# Fitting an antibody Fv to a flavodoxin domain

How do you grip a surface that mixes positive and negative charges with exposed backbone and aromatic rings? Polar groups give up water when covered and need suitable partners, while nonpolar groups need a close fit. This site, on a flavodoxin domain-containing protein from Bacillaceae, poses both demands.

Target sequence: MKALILYASASATKNTKEIARLIFEEMQASGIETDCFSIREFDELEAIKNYDIVVVGTYSWGNGRIPRQMRRLAEYFEENPDKTLVTGVFGSGDTFYPKFCGAVDEFKALLADKTNLAVTLKVELFPQERDIAKMGKFVELLKARCQSL

Starting Fv: VH: DVQLQESGPSLVKPSQTLSLTCSVTGDSIINSYNSWIRKFPGNRLEYMGYVDGDGETAYNPSLKSRISITRDTSKNQYYLDLNSVTTEDTATYYCANNGLEYWGQGTLVTVSA VL: DIVLTQSPATLSVTPGNSVSLSCRASQSVSDYLHWYQQKSHESPRLLIKYASTRESGIPSRFRGRGRGTRFRLSINSVETEDFGMYFCQQDKRGHDTFGGGTKLEIK

Modelled complex:
């Protein structure tokens, strides 16, 4: 069982990067061989096919939309449906804005349609201790979905 | 208020490099997709590319390796270099950011011998 | 490349009447379709983002609709200040592309 985490994080806040780091640590602690990259570090999207689990981490841009860095990943999933690929989506946002974590919702809709989406996680701003427990559950659900066949 | 202002030469000779500066006030370029767009005679708009706050770029494939977009976060400026220009590069050049919500006034660049 | 085809190329209208402008994408862009106005000697102005959301300060007579490959911009009760060029633009796939524009002119 091998997992891939792909994320984009806003330069100034790094909230999504920290969530990615915490989920990576939780996956390693659960015995899942895991690679973790910023989307800008992951050039060949075809390499996604080498993984059993793919986790997408995104911040929200503009009016709650997928940021430009992540649009090529969204395009990949649109063009390469695979209902055997277990997926998850996470991201951070600010509940002050009407479309809290809207990019997570956009990826959720896409991955539910194109893949075997197991779980989503929305975090308000920088992750807190209460969010860490949710990350454990996030990884548990991914692992269980993958093991169910 | 976010404001963008293009600056640079209005006349460039064929085969030279067109170099423009976008000066941004009212917000930091580290939070934006810092874009260049041009408008040709005949009202055709072309998205040229962007540089983001981390220095990552994305370019229109039709401009291939002729284009370079760079930035200087300490001056809150970003730049366009377009190499090996021809008369077909004559256009009004705009800088824009935040997903093209804010635009400069535009600068006409004529490529002529 | 996503080709955006705008029609008609020119629309002549008497102030007070309503118009509808069309933009068709060569592939689905979901709702990643935006509308701009450009008057003579001015920079483009964002009117509608994400197919249907008016930008702050844009009059309610401007309305956007559509999803996927077919989009429309409606202007109810055209005012003399509305004459100029209208462009659609997508940022869903590949590099951004613009439509060829519709010129709105006084009849």
């Amino acid at each position: 069982m091998k997992a891939l985490i792909l994320y984009a994080s806003a330069s100034a806040t790094k909230n999504t990067k920290e969530i990615a780091r915490l989920i990576f640590e939780e996956m390693q602690a659960s015995g899942i061989e895991t690679d973790c990259f910023s989307i800008r570090e992951f050039d060949e999207l075809e390499a996604i096919k080498n993984y059993d689990i793919v986790v997408v981490g995104t911040y929200s841009w503009g009016n709650g939309r997928i940021p430009r860095q992540m649009r090529r990943l969204a395009e990949y999933f649109e063009e390469n449906p695979d209902k055997t690929l277990v997926t998850g989506v996470f991201g951070s946002g600010d509940t002050f804005y009407p479309k809290f974590c809207g990019a997570v919702d956009e990826f959720k809709a896409l991955l539910a349609d194109k893949t075997n989406l197991a779980v989503t996680l929305k975090v308000e701003l920088f992750p807190q201790e209460r969010d860490i427990a949710k990350m454990g559950k996030f990884v548990e659900l991914l692992k269980a979905r993958c093991q169910s066949l | 208020d976010v404001q963008l202002q293009e600056s640079g030469p209005s006349l460039v000779k064929p085969s030279q490099t067109l170099s423009l500066t976008c000066s941004v006030t009212g917000d930091s370029i580290i939070n934006s997709y810092n874009s260049w767009i041009r408008k040709f005679p005949g009202n055709r708009l072309e998205y040229m590319g962007y540089v983001d706050g981390d220095g990552e770029t994305a370019y229109n494939p039709s401009l291939k390796s002729r284009i370079s977009i760079t930035r200087d976060t300490s001056k809150n400026q970003y730049y366009l270099d377009l190499n090996s220009v021809t008369t077909e590069d004559t256009a009004t050049y705009y800088c824009a950011n935040n997903g093209l919500e804010y635009w400069g006034q535009g600068t006409l660049v004529t490529v002529s011998a | 490349d996503i080709v955006l085809t705008q029609s008609p190329a020119t629309l002549s209208v008497t102030p007070g009447n309503s118009v509808s402008l069309s933009c068709r994408a060569s592939q689905s862009v979901s709702d990643y379709l935006h509308w701009y106005q450009q008057k003579s000697h001015e920079s483009p102005r964002l009117l509608i983002k994400y197919a249907s959301t008016r930008e702050s300060g844009i009059p309610s007579r401007f309305r956007g609709r559509g999803r996927g490959t077919r989009f429309r911009l409606s202007i109810n009760s055209v005012e003399t200040e509305d004459f100029g060029m209208y462009f659609c633009q997508q940022d869903k796939r590949g590099h951004d592309t613009f439509g060829g524009g519709t010129k709105l002119e006084i009849k």

All structures and binding outcomes here come from computed models of the complex, not from measurement. H: and L: mark the binder's heavy and light chains, and unprefixed residues belong to the target. Numbering runs sequentially along each chain rather than following an antibody scheme. Each candidate is built on, and compared with, the baseline: the best design so far.

## The S11 loop and R40

Problem: What does H:N31D, in CDR-H1, do to the starting design?

Solution: It gives a better predicted binder and becomes the baseline. Asparagine only grazes A12 and W61, whereas aspartate hydrogen-bonds to the S11 backbone. A carboxylate is a strong acceptor for backbone NH groups, which plausibly explains the gain.

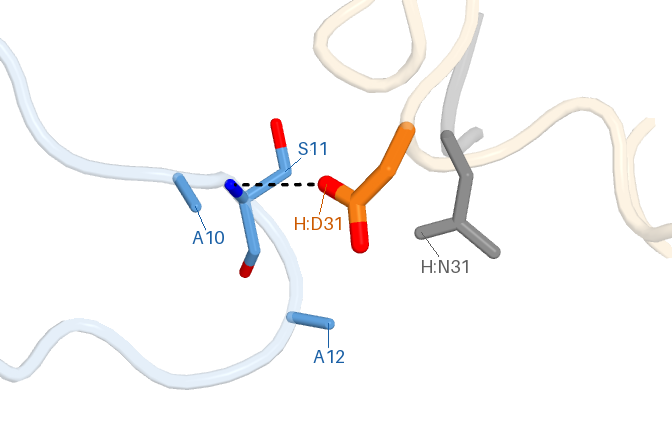
H:N31D beside A10, S11 and A12, with the old side chain gray, the new one orange and target residues blue. Throughout, dashed lines are the polar contacts of just the one model drawn; the description keeps to bonds found in a majority of the models.

Problem: How does H:D54I fare in CDR-H2?

Solution: This candidate is a poorer predicted binder. Isoleucine still rests against S11 but cannot reproduce aspartate's hydrogen bond to it or its salt bridge with R40. H:D31 also loses its backbone bond, so packing seems an inadequate replacement for this polar network.

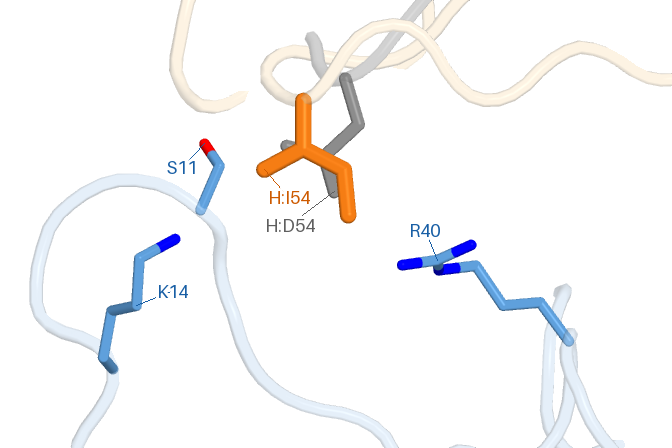
H:D54I with S11, K14 and R40.

## R65, R71 and the S11 loop

Problem: What follows from pairing L:Y32W in CDR-L1 with L:Y50E in CDR-L2?

Solution: The result is a far poorer predicted binder, with no reliable placement on the target. In the baseline, L:Y32 lies against R71 and hydrogen-bonds to E106, while L:Y50 lies against R65. Either substitution, or both, could be responsible.

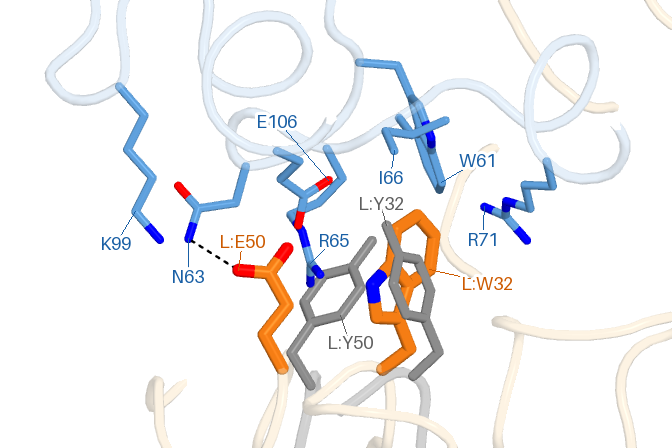
L:Y32W and L:Y50E with target residues including R65, R71 and E106.

Problem: What happens when H:D31G accompanies H:G53D in CDR-H2?

Solution: Together they make a poorer predicted binder. H:G31 gives up the bond to S11 and merely brushes W61. H:D53, replacing a glycine that hardly reaches S11, forms a backbone hydrogen bond with it. Elsewhere, L:Y50 gains a bond to N63, but L:D91 loses its R68 salt bridge. The substitutions' individual effects cannot be separated.

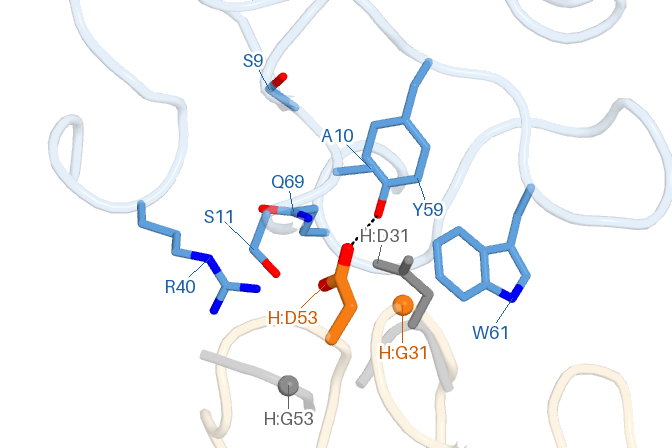
H:D31G and H:G53D with target residues including S11, R40 and W61.

Problem: What is the effect of L:K92M in CDR-L3?

Solution: A better predicted binder emerges and takes over as the baseline. Lysine's salt bridge with E78 gives way to methionine packing against R71. L:Y32 gains a bond to the I66 backbone, although L:D31 now sits near the like-charged E106. An exposed salt bridge may be worth less than a neutral neighbour for arginine.

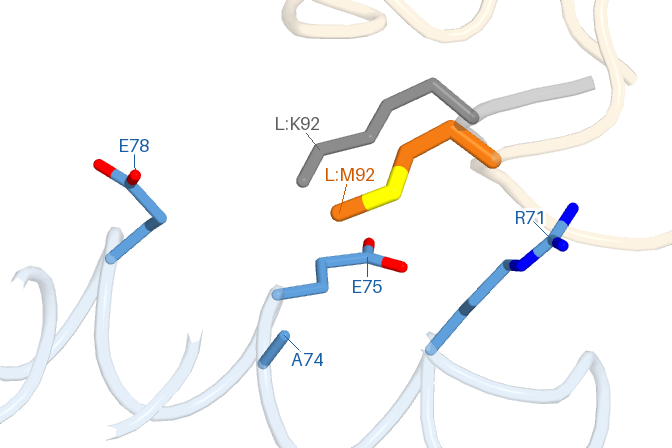
L:K92M with R71, A74, E75 and E78.

Problem: How does L:Y32W fare alone?

Solution: It yields a far poorer predicted binder whose position on the target is uncertain. Tyrosine fits against R65, R71 and E106, hydrogen-bonding to E106 and the I66 backbone. Tryptophan is bulkier and lacks the hydroxyl, so aromatic character alone appears insufficient. This substitution could by itself account for the earlier pair's result.

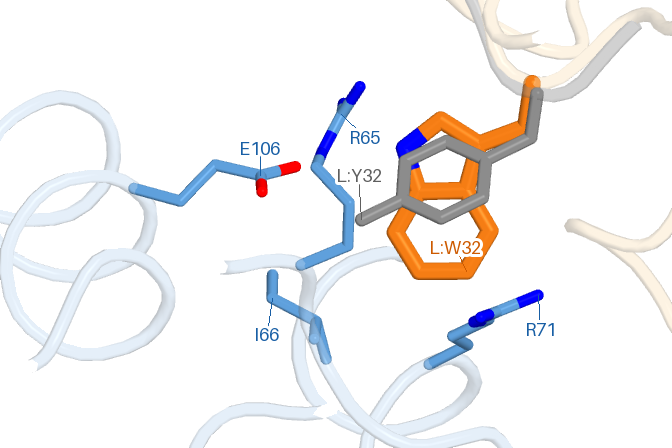
L:Y32W laid onto the baseline pose, with R65, I66, R71 and E106.

Problem: What does H:D31L do in CDR-H1?

Solution: Leucine makes this a poorer predicted binder. It packs against W61 but forfeits aspartate's bonds to the backbone of S11 and, in this baseline, A12. H:E56 gains a salt bridge with R40, apparently too little compensation.

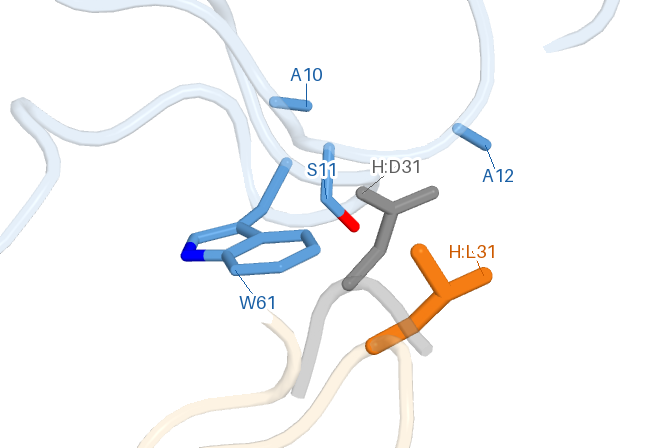
H:D31L with A10, S11, A12 and W61.

## Around W61 and R68

Problem: What comes of combining H:Y50S in CDR-H2 with L:D96Y in CDR-L3?

Solution: The combination is a far poorer predicted binder, and no convincing complex forms in the model. Both original residues engage R68, H:Y50 by packing and L:D96 through a salt bridge. Removing both supports probably matters, though their shares are unknown.

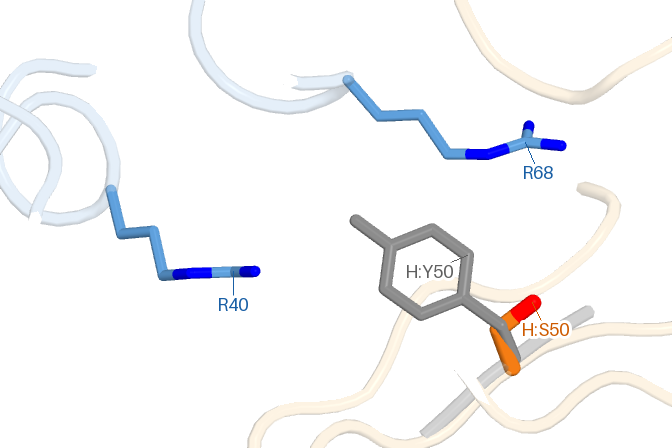
H:Y50S laid onto the baseline pose, with R40 and R68.

Problem: How do H:Y33F in CDR-H1 and H:N98P in CDR-H3 perform together?

Solution: They produce a better predicted binder, and both enter the baseline. Phenylalanine drops tyrosine's hydrogen bonds to Y59, Q69 and the R68 backbone, yet packs against W61, R68 and Q69. Proline packs against W61, which asparagine scarcely reaches. Closer nonpolar contact may outweigh the lost bonds, but neither substitution can be credited alone.

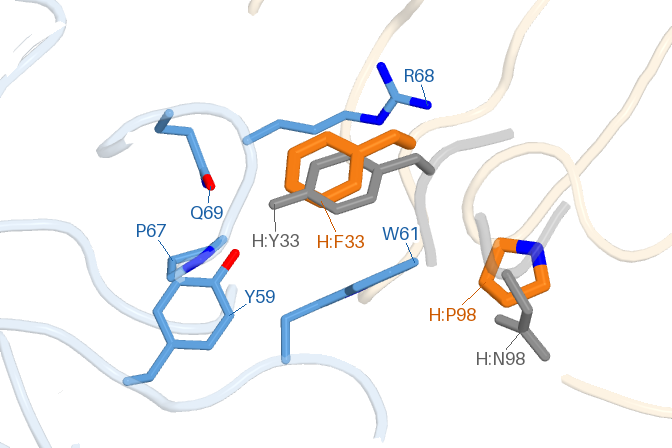
H:Y33F and H:N98P with Y59, W61, P67, R68 and Q69.

Problem: What does H:D31Y bring to CDR-H1?

Solution: This is a far poorer predicted binder, without a trustworthy pose. Aspartate nestles against A12 and bonds to the S11 and A12 backbone. A large neutral ring probably cannot match that arrangement.

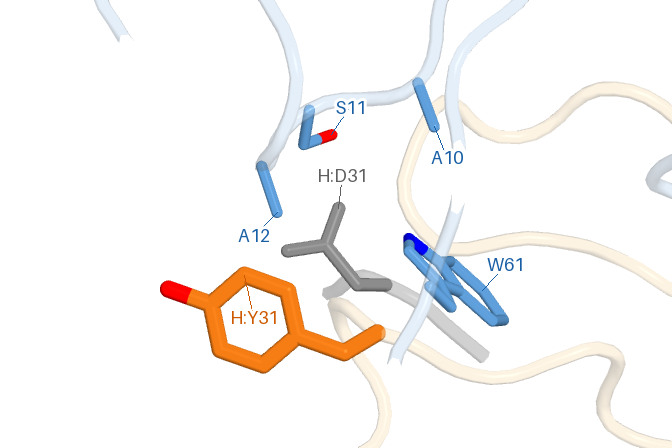
H:D31Y with A10, S11, A12 and W61.

Problem: What happens with H:G99S and H:L100S in CDR-H3?

Solution: The two serines give a far poorer predicted binder. H:G99 skims W61 and R68, and its replacement skims only R68. Position H:100 loses its faint R68 contact. Further away, H:D31 and H:D54 lose their bonds to S11 and H:I30 leaves A12, while H:D31 now packs against W61. The pair may alter the loop's shape and shift the heavy chain.

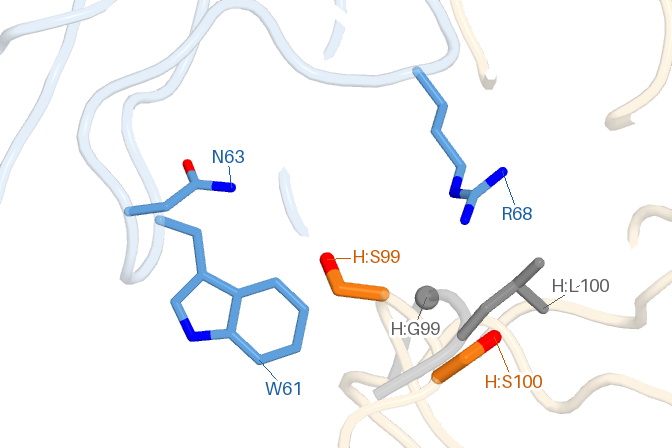
H:G99S and H:L100S with W61, N63 and R68.

## Across the light and heavy loops

Problem: What does L:Y32D do in CDR-L1?

Solution: The candidate is a far poorer predicted binder and cannot be placed with confidence. Aspartate might suit R65 and R71, but it removes the ring lying against them and puts negative charge where tyrosine bonds to E106. Taken with the tryptophan result, this suggests that both tyrosine's shape and its hydroxyl matter.

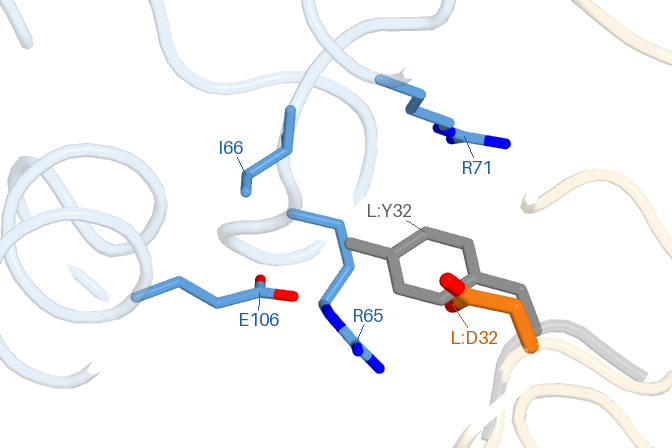
L:Y32D laid onto the baseline pose, with R65, I66, R71 and E106.

Problem: How does the charge reversal H:D31R turn out?

Solution: Arginine gives a poorer predicted binder. It packs against W61 and reaches D94 for a salt bridge, but abandons the S11 and A12 backbone. As with leucine, new contacts seem not to repay the loss of a short acceptor.

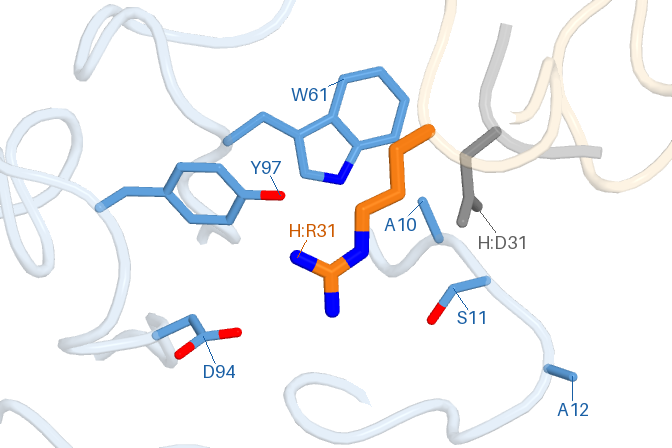
H:D31R with target residues including S11, A12, W61 and D94.

Problem: What is the outcome of H:Y50T in CDR-H2?

Solution: It is a poorer predicted binder. Tyrosine lies against R68, whereas threonine keeps no lasting target contact, and H:D54 stops packing against S11. Small polar side chains probably cannot reach R68, which also fits the earlier serine-containing pair.

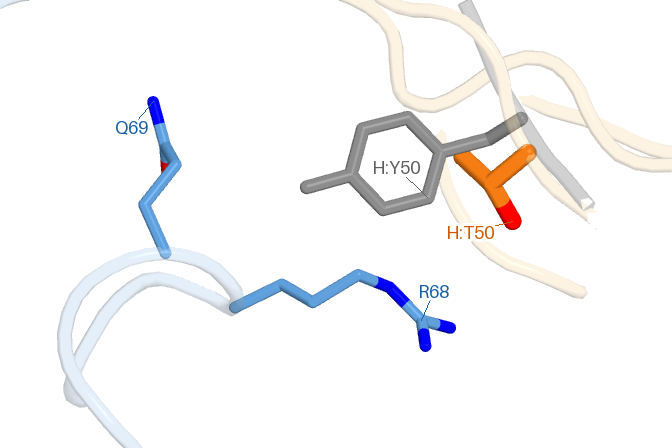
H:Y50T with R68 and Q69.

Problem: How does H:E101W fare in CDR-H3?

Solution: A far poorer predicted binder results. Glutamate hardly meets W61, and tryptophan finds no stable partner. H:P98 loses its W61 packing and H:D54 its S11 bond, though L:Y50 gains a bond to N63. Direct contacts explain little, so the effect may come through loop shape.

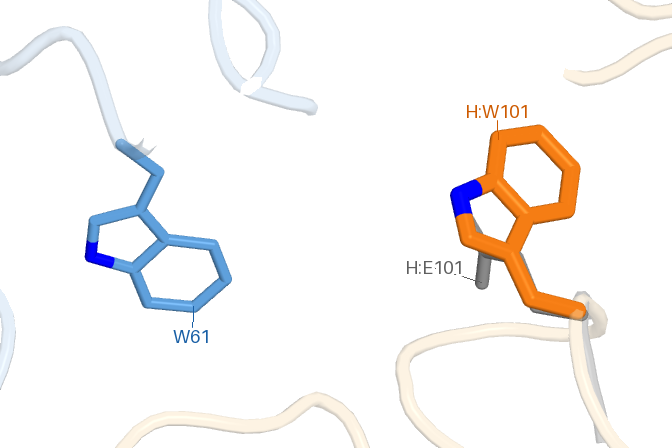
H:E101W with W61.

Problem: What does H:E56Y change in CDR-H2?

Solution: As a predicted binder it is about level with the baseline, which stays in place. Glutamate and tyrosine both pack against R40, suggesting that charge is dispensable at this position.

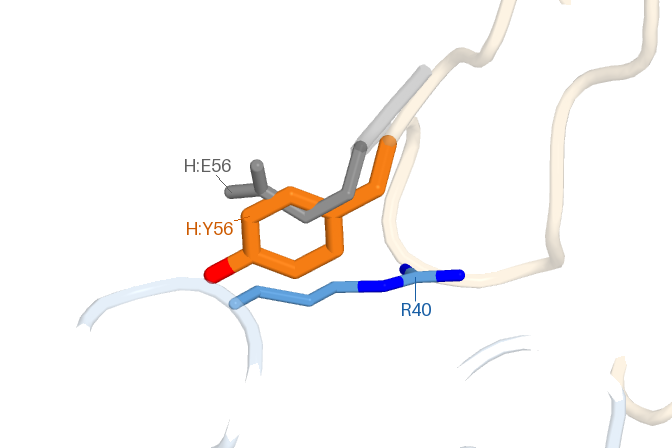
H:E56Y with R40.

## The assembled interface

The best design carries H:N31D, H:Y33F, H:N98P and L:K92M. It is a far better predicted binder than the starting Fv, and its interface is modelled with confidence.

Final Fv: VH: DVQLQESGPSLVKPSQTLSLTCSVTGDSIIDSFNSWIRKFPGNRLEYMGYVDGDGETAYNPSLKSRISITRDTSKNQYYLDLNSVTTEDTATYYCANPGLEYWGQGTLVTVSA VL: DIVLTQSPATLSVTPGNSVSLSCRASQSVSDYLHWYQQKSHESPRLLIKYASTRESGIPSRFRGRGRGTRFRLSINSVETEDFGMYFCQQDMRGHDTFGGGTKLEIK

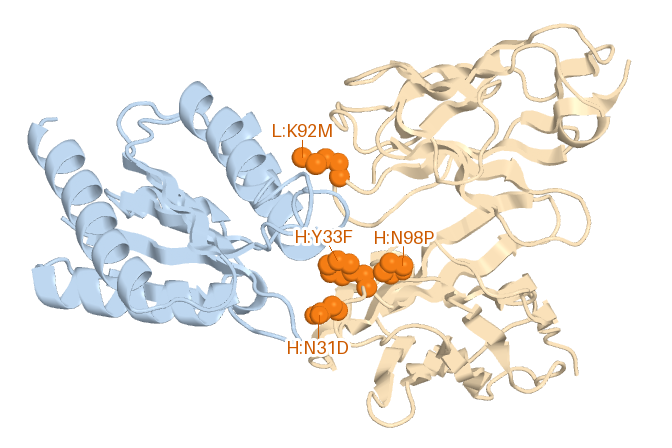
The whole final complex, with the target pale blue, the binder pale orange and side chains that differ from the start as orange spheres.

## What this target wants

The predictions favor short acids at the S11 loop and its basic neighbours: H:D31 for the S11 and A12 backbone, and H:D54 for S11, K14 and R40. Around W61, they favor the nonpolar pair H:F33 and H:P98.

They also favor surrounding the target's arginines with both packing and charge. H:Y50 and L:Y50 lie against R68 and R65, and neutral L:M92 meets R71. Tyrosine at L:32 spans R65 and R71 while bonding to E106. Salt bridges join L:D31 to R65, L:D91 to R68 and R71, L:D96 to R68, H:D52 to R40, and L:R93 to E75 and E79, though none of these residues is varied alone.

The models argue against bulky or positive residues at H:31, isoleucine at H:54, small side chains at H:50, and tryptophan or aspartate at L:32. They also advise care at H:99 to H:101, where substitutions can unsettle distant contacts despite little direct contact with the target.